The binder, a 67-residue minibinder, covers a short helix and the adjoining loops of its target, a helix-turn-helix transcriptional regulator from Mediterraneibacter. This surface combines exposed hydrophobic side chains with charged and polar ones. All structures and binding effects described here are computed; none is measured.

Target sequence: MLKCQIGTVIMRGKMKTNEKNRIGENIRNLRREREVKQITLALELQIGRQSVSAYERGVTLPDIYLLIRIADYFDVTLDELTGRER

Starting binder: PSWAQRLIAAGVRLARREGLDRAKLRRLFRRFDAEYRKDYPGSPLSEDDVEEGVRVLYRHVAARLAA

Structure prediction before any mutation:
Amino acid sequence: MLKCQIGTVIMRGKMKTNEKNRIGENIRNLRREREVKQITLALELQIGRQSVSAYERGVTLPDIYLLIRIADYFDVTLDELTGRER
Amino acid sequence: PSWAQRLIAAGVRLARREGLDRAKLRRLFRRFDAEYRKDYPGSPLSEDDVEEGVRVLYRHVAARLAA
């Protein structure tokens, strides 16, 4: 059975990870594709030492301004970064 | 300011005093990492992770000096 990463299955009470929030996974995939380490991305974005890890794991969501900077860094659209289909 | 912003600012100050030097920035980077790890223990950075971080730090410091 495929685990749906988008909004199908409700999970545990202590994580806000859900199947509709693909942002963290997309950041991780893009970062790994470009062979960039988490600390390096944090330096590039000038954010907290552990912030990239927190975003990738879905512990915290980047705000809209940071999402724009992340999208610009990876040269992708916000739709690609967020996983939104129109 | 974020950890990254503080590190870059320290690098600029160091470079203004002593010149832009990768080895000095590496020592600064390791010092900031060690200070962070006193409060947030975790696995040490690999040699590759350090060199990549220093490369990025160097670029940001150099850009600030050119501005």

In the starting model, the binder's first helix meets target I39, L43, Q46 and R49, its second reaches I39, R49 and Q50, and its third runs along K37, T40, L43, E44 and Q46. Every swap is made in the binder, on the best design so far, called the incumbent.

## Design 1

For F29->L/V56->L/H60->S, the prediction is weaker binding. In helix 2, L29 only grazes target I39, which the phenylalanine packed against. In helix 3, L56 keeps target T40 and L43 but loses E44, and the short S60 gives up histidine's hydrogen bond to E44. Any of these losses could contribute.

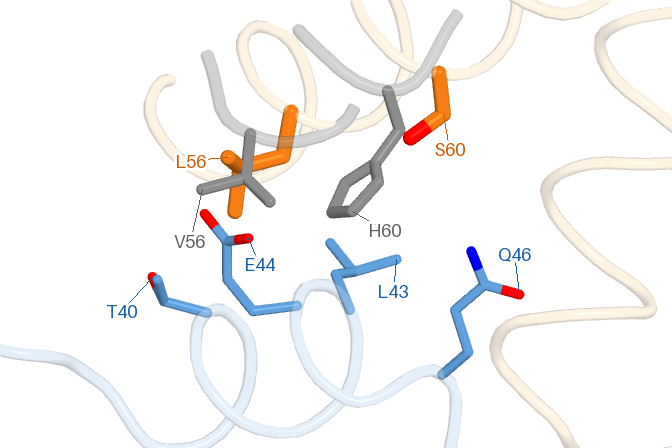
V56->L and H60->S beside target T40, L43, E44 and Q46, with old side chains in gray, new ones in orange and target residues in blue. Here and below, any dashes link polar atoms that lie close in one sampled model; the description keeps to bonds found in a majority of the models.

## Design 2

V56->M leaves the binder's predicted hold much looser than the incumbent's. Methionine meets the same target residues as valine (T40, L43 and E44), and binder H60 even gains a hydrogen bond to the target L43 backbone. The contacts do not explain the drop, although a compact, rigid side chain may fit better here.

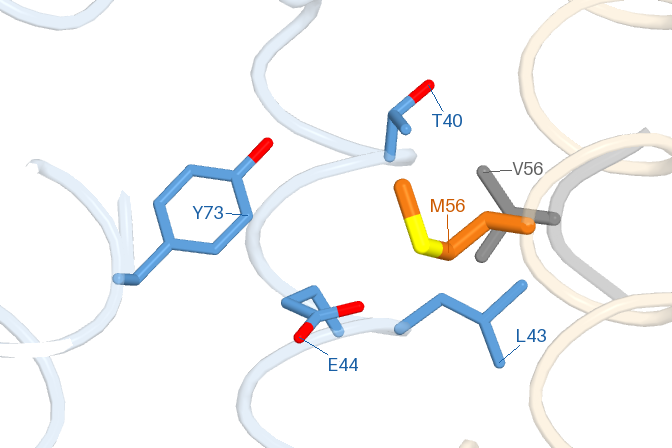
V56->M with target T40, L43, E44 and Y73.

## Design 3

If W3->F/A10->S/G53->A is introduced, binding is expected to weaken greatly. The smaller ring at position 3 retains target I39 and R49 but loses L43. Binder residue 10 makes no lasting contact in either form, and residue 53 stays marginal. Binder Y36 and V56 also lose some packing, and H60 changes partners, so the cause is unresolved.

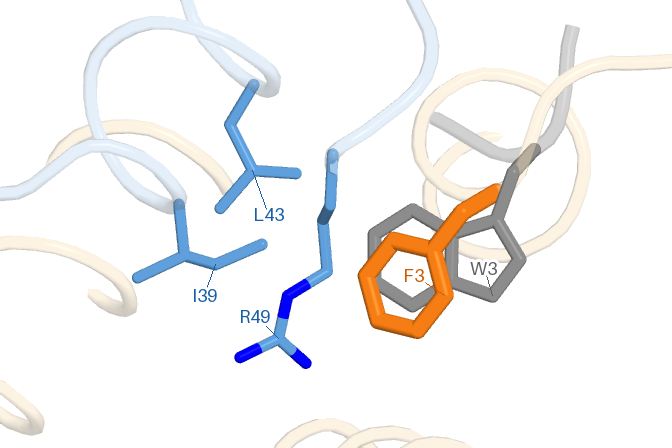
W3->F with target I39, L43 and R49.

## Design 4

Once D21->S/Y40->H/D48->S is introduced, the modelled interaction strengthens, making this the incumbent. None of these residues, two in loops and one in helix 3, contacts the target steadily before or after. Binder E52 gains a hydrogen bond to the target K37 backbone, while binder F29 slips off target I39. The benefit may be indirect, perhaps from removing two negative charges.

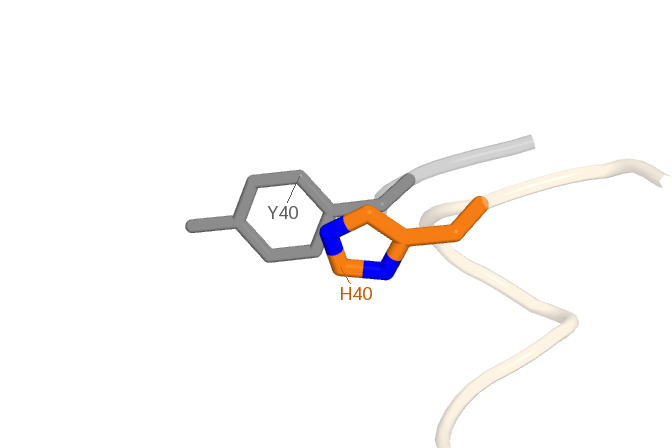
Y40->H, with no target residue near enough to draw.

## Design 5

Next to the incumbent, the A4->L variant is predicted to bind far worse. Alanine, early in helix 1, sits against target L43 and Q46; with leucine, no reliable bound arrangement emerges. The space probably cannot accommodate a bulky, branched side chain.

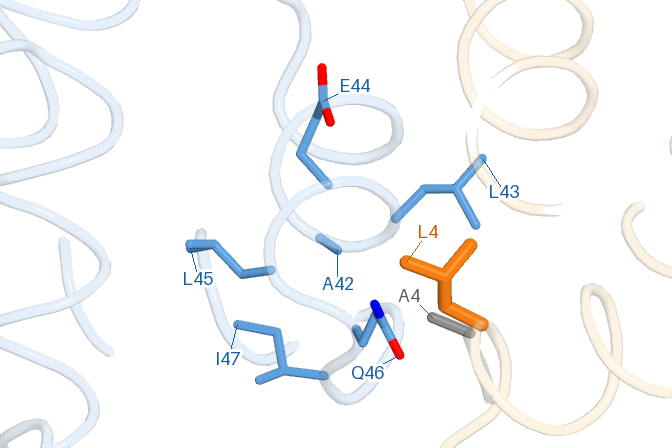
A4->L, overlaid on the earlier design's pose, with target A42, L43, E44, L45, Q46 and I47.

## Design 6

In short, W3->F likely binds far worse. Phenylalanine still meets target I39 and R49 and adds G48. Despite other new contacts, binder Y36 loses its hydrogen bond to target Q50, binder L45 leaves target I39, and binder E52 releases the target K37 backbone. Tryptophan's larger ring may set the position of the whole interface.

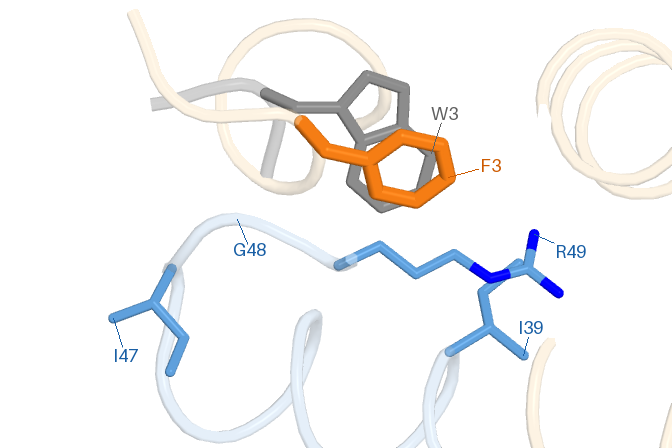
W3->F with target I39, I47, G48 and R49.

## Design 7

Y36->E/L45->Q loosens the computed hold considerably. In helix 2, tyrosine lay against target R49 and Q50 and hydrogen-bonded to Q50; glutamate scarcely reaches either, despite a charge that could suit arginine. In the following loop, polar glutamine largely abandons leucine's packing on target I39. The salt bridge from binder D33 to target R49 also goes. Lost nonpolar cover plausibly contributes.

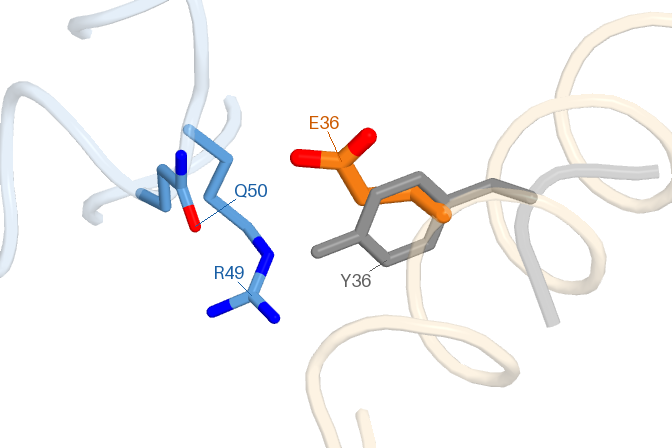
Y36->E with target R49 and Q50.

## Design 8

If W3->F/E18->R/F29->L is introduced, predicted binding falls steeply. The complex is too uncertain for new contacts to be read. In the incumbent, W3 packs against target I39 and R49, E18 has no steady partner, and F29 only brushes target I39 and L43. The tryptophan swap, costly alone, is the likeliest cause.

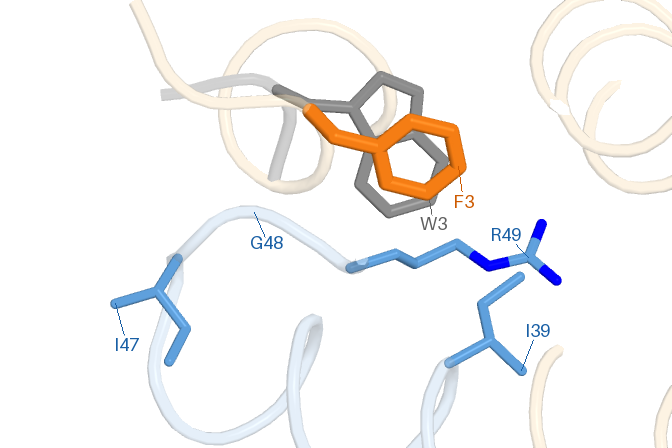
W3->F with target I39, I47, G48 and R49.

## Design 9

Once A4->L/E52->D is introduced, the modelled interaction weakens sharply. Again no dependable pose is found. Aspartate shortens a helix 3 side chain that reached target K37 and T40, but leucine at position 4 may suffice to explain the result, as in design 5.

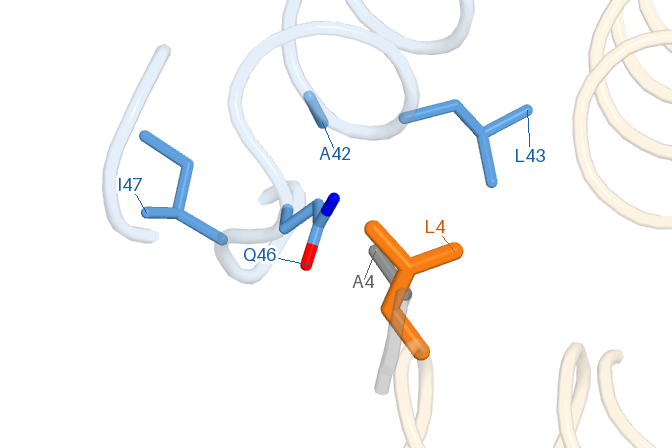
A4->L with target A42, L43, Q46 and I47.

## Design 10

Next to the incumbent, W3->F/A4->S/D33->L is expected to bind worse. F3 retains only target I39, and L33 in helix 2 forfeits the salt bridge to target R49. S4 keeps alanine's packing and adds hydrogen bonds to the backbone of target A42, L43 and I47. The decline is milder than for W3->F alone, so the small hydroxyl may compensate, though its effect is not isolated.

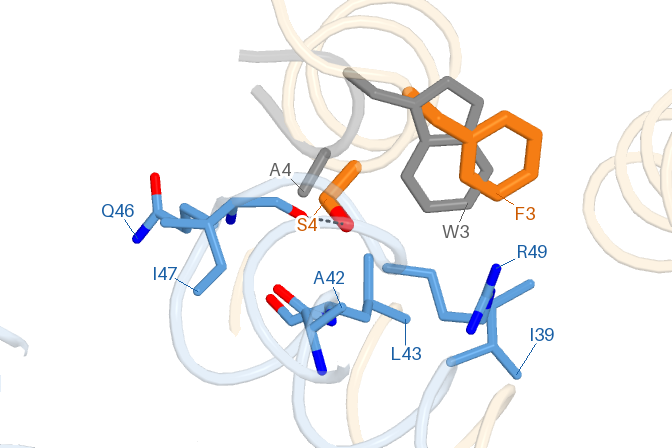
A4->S and W3->F with target I39, A42, L43, Q46, I47 and R49.

## Design 11

The short version for H60->N is likely worse binding. Histidine, late in helix 3, hydrogen-bonds to target E44, whereas asparagine only skims E44 and Q46. Like serine earlier, it may lack the reach to engage this edge of the site.

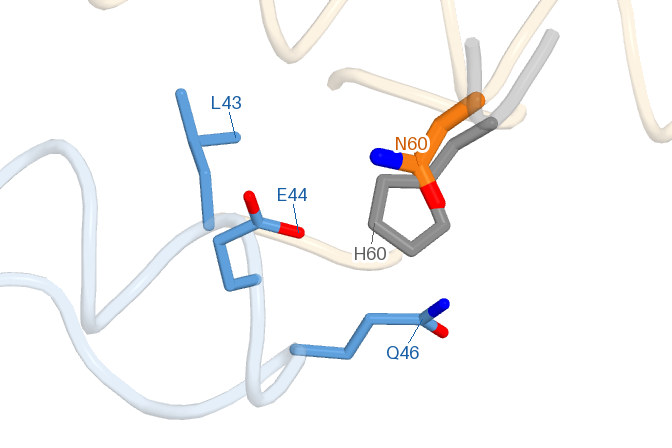
H60->N with target L43, E44 and Q46.

## Design 12

E52->D leaves the predicted hold about as it was, and the incumbent stays. Aspartate keeps the hydrogen bond to target T40 but loses the packing on K37 and T40 and the bond to the K37 backbone. Binder H60 also loses its bond to target E44, suggesting that this bond alone does not account for design 11.

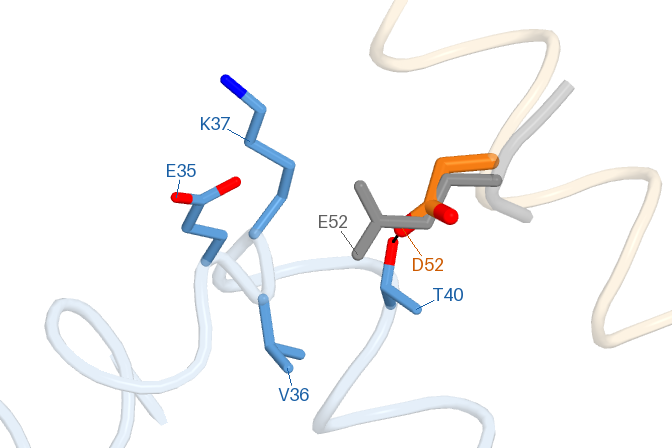
E52->D with target E35, V36, K37 and T40.

## Design 13

If W3->T/D49->S/R64->L is introduced, computed binding deteriorates greatly. No trustworthy pose remains. The swaps remove the ring lying on target I39 and R49 and, in helix 3, both the charge paired with target K37 and a hydrogen-bond donor to target Q46. Their individual costs cannot be separated.

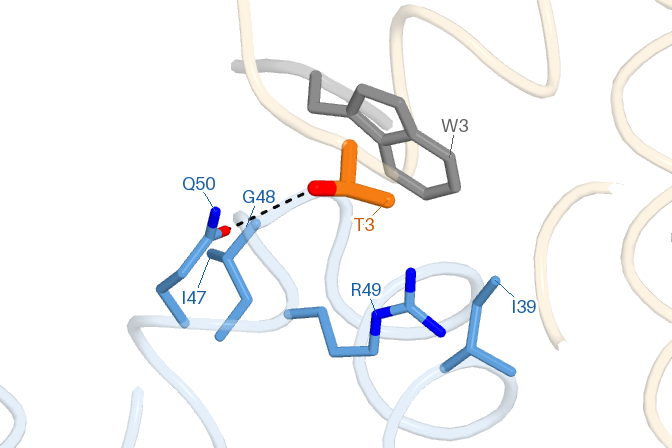
W3->T with target I39, I47, G48, R49 and Q50.

## Design 14

Once F32->K is introduced, the predicted interaction strengthens, and this design becomes the incumbent. Neither residue at this helix 2 position has a steady target contact. However, binder W3 gains packing on target A42 and G48, and binder A4 forms a backbone-to-backbone hydrogen bond with target I47. Lysine may indirectly let helix 1 settle closer.

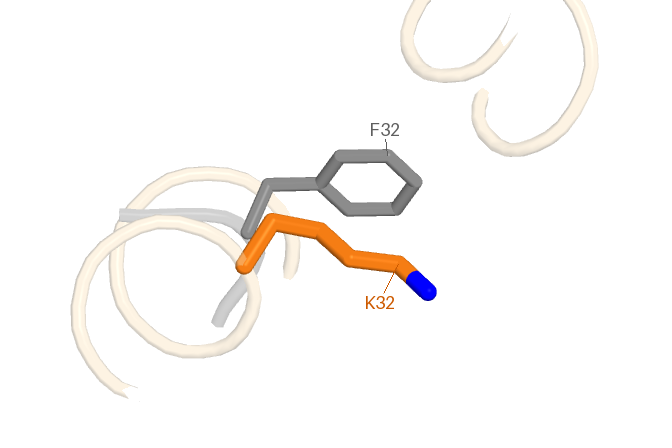
F32->K, with no target residue near enough to draw.

## Design 15

Next to the incumbent, the I8->A variant is modelled to bind much worse. Isoleucine in helix 1 rests against target Q46, which alanine hardly reaches. Binder Q5 picks up Q46, but binder W3, E52 and V56 each lose a contact. Hydrophobic bulk here seems to help seat both helices.

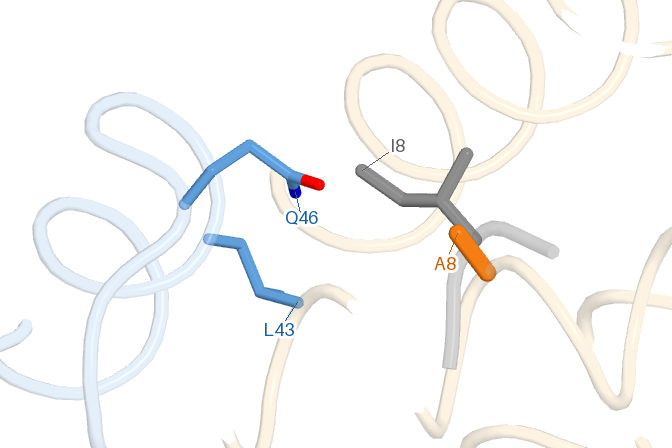
I8->A with target L43 and Q46.

## Design 16

In brief, E52->M/R59->E likely binds far worse. Methionine packs against target V36 and T40 but gives up glutamate's hydrogen bonds to target K37 and T40. Further along helix 3, the salt bridge from R59 to target E44 becomes a close pair of negative charges. Repulsion is a plausible cause, though neither swap is tested alone.

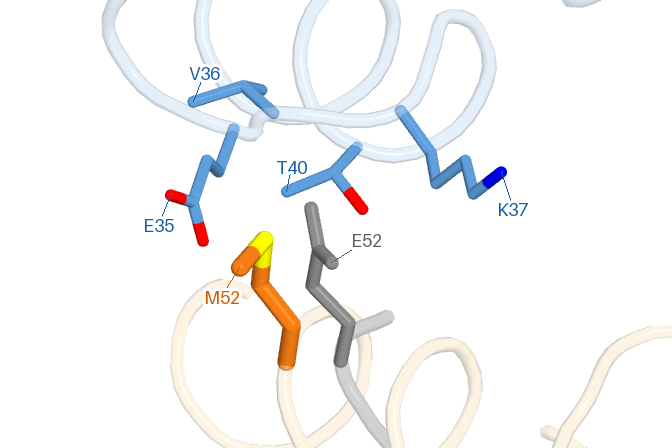
E52->M with target E35, V36, K37 and T40.

## Design 17

A23->E/P44->I leaves the predicted hold tighter, and this design takes over as incumbent. Neither position contacts the target steadily, before or after. Flanking residue 44, however, binder S43 now hydrogen-bonds to target R49 and binder L45 packs against it, while binder W3 and E52 shed some contacts. Removing proline may free the loop, although E23 in helix 2 could also contribute.

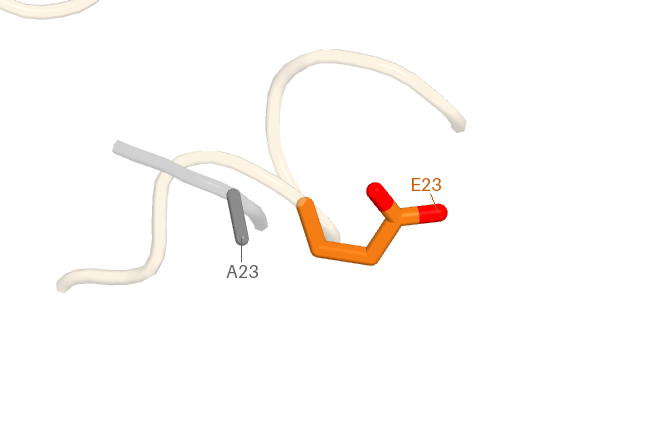
A23->E, with no target residue near enough to draw.

## Design 18

If H40->R/L45->V/D49->N is introduced, binding is expected to weaken greatly. R40 loses histidine's faint touch on target Q50. The shorter V45 leaves target I39 and only grazes R49, and neutral N49 still meets target K37 but without a salt bridge. Hydrogen bonds from binder S43 to target R49 and from binder S48 to target K37 also vanish, so both basic residues appear less well held.

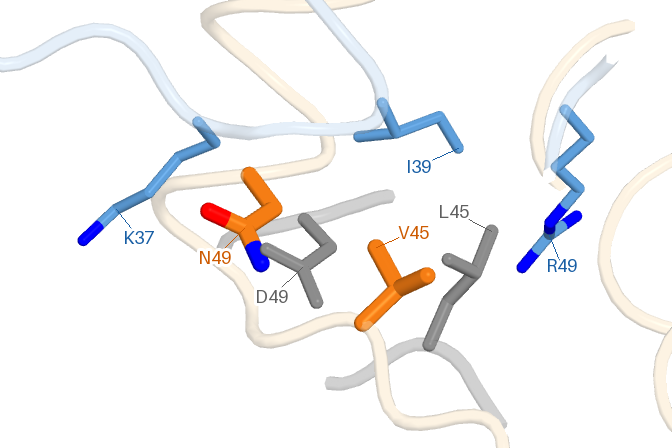
D49->N and L45->V with target K37, I39 and R49.

## What the target favors

The best design overall is design 17, which carries D21->S/A23->E/F32->K/Y40->H/P44->I/D48->S. It is predicted to bind far better than the starting binder, with a confidently modelled interface.

Final binder: PSWAQRLIAAGVRLARREGLSREKLRRLFRRKDAEYRKDHPGSILSESDVEEGVRVLYRHVAARLAA

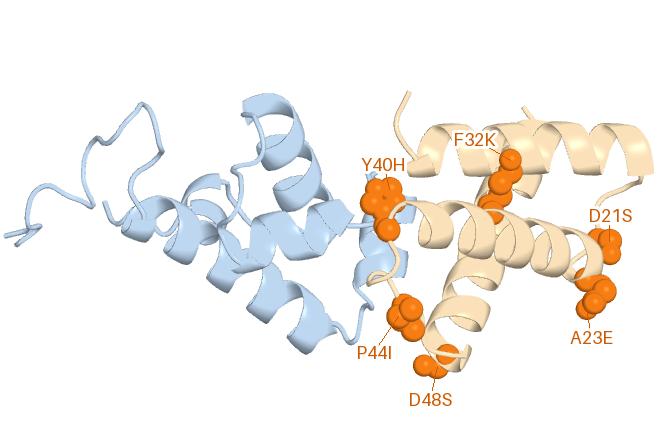
The final complex, with the target in pale blue, the binder in pale orange and side chains differing from the start as orange spheres.

The predictions favor a closely fitted hydrophobic center: binder W3 across target I39, L43, G48 and R49, a small residue at position 4, I8 against target Q46, and compact V56 over target T40, L43 and E44. Single swaps support each of these, and H60 beside target E44. They argue against phenylalanine at 3, leucine at 4, alanine at 8, methionine at 56 and asparagine at 60.

Around this center, the models favor complementary charges: binder D33 for target R49, binder D49 for target K37 and binder R59 for target E44. Binder Y36 and L45 cover target R49, Q50 and I39. Neutralizing or reversing those charges, or trimming that cover, appears unfavorable, though the evidence comes only from combined swaps. Binder position 52 accepts either acidic residue, each hydrogen-bonding to target T40.

Every predicted gain comes from positions that lacked steady target contact when swapped, which favors preserving the central side chains while varying the scaffold and loops around them.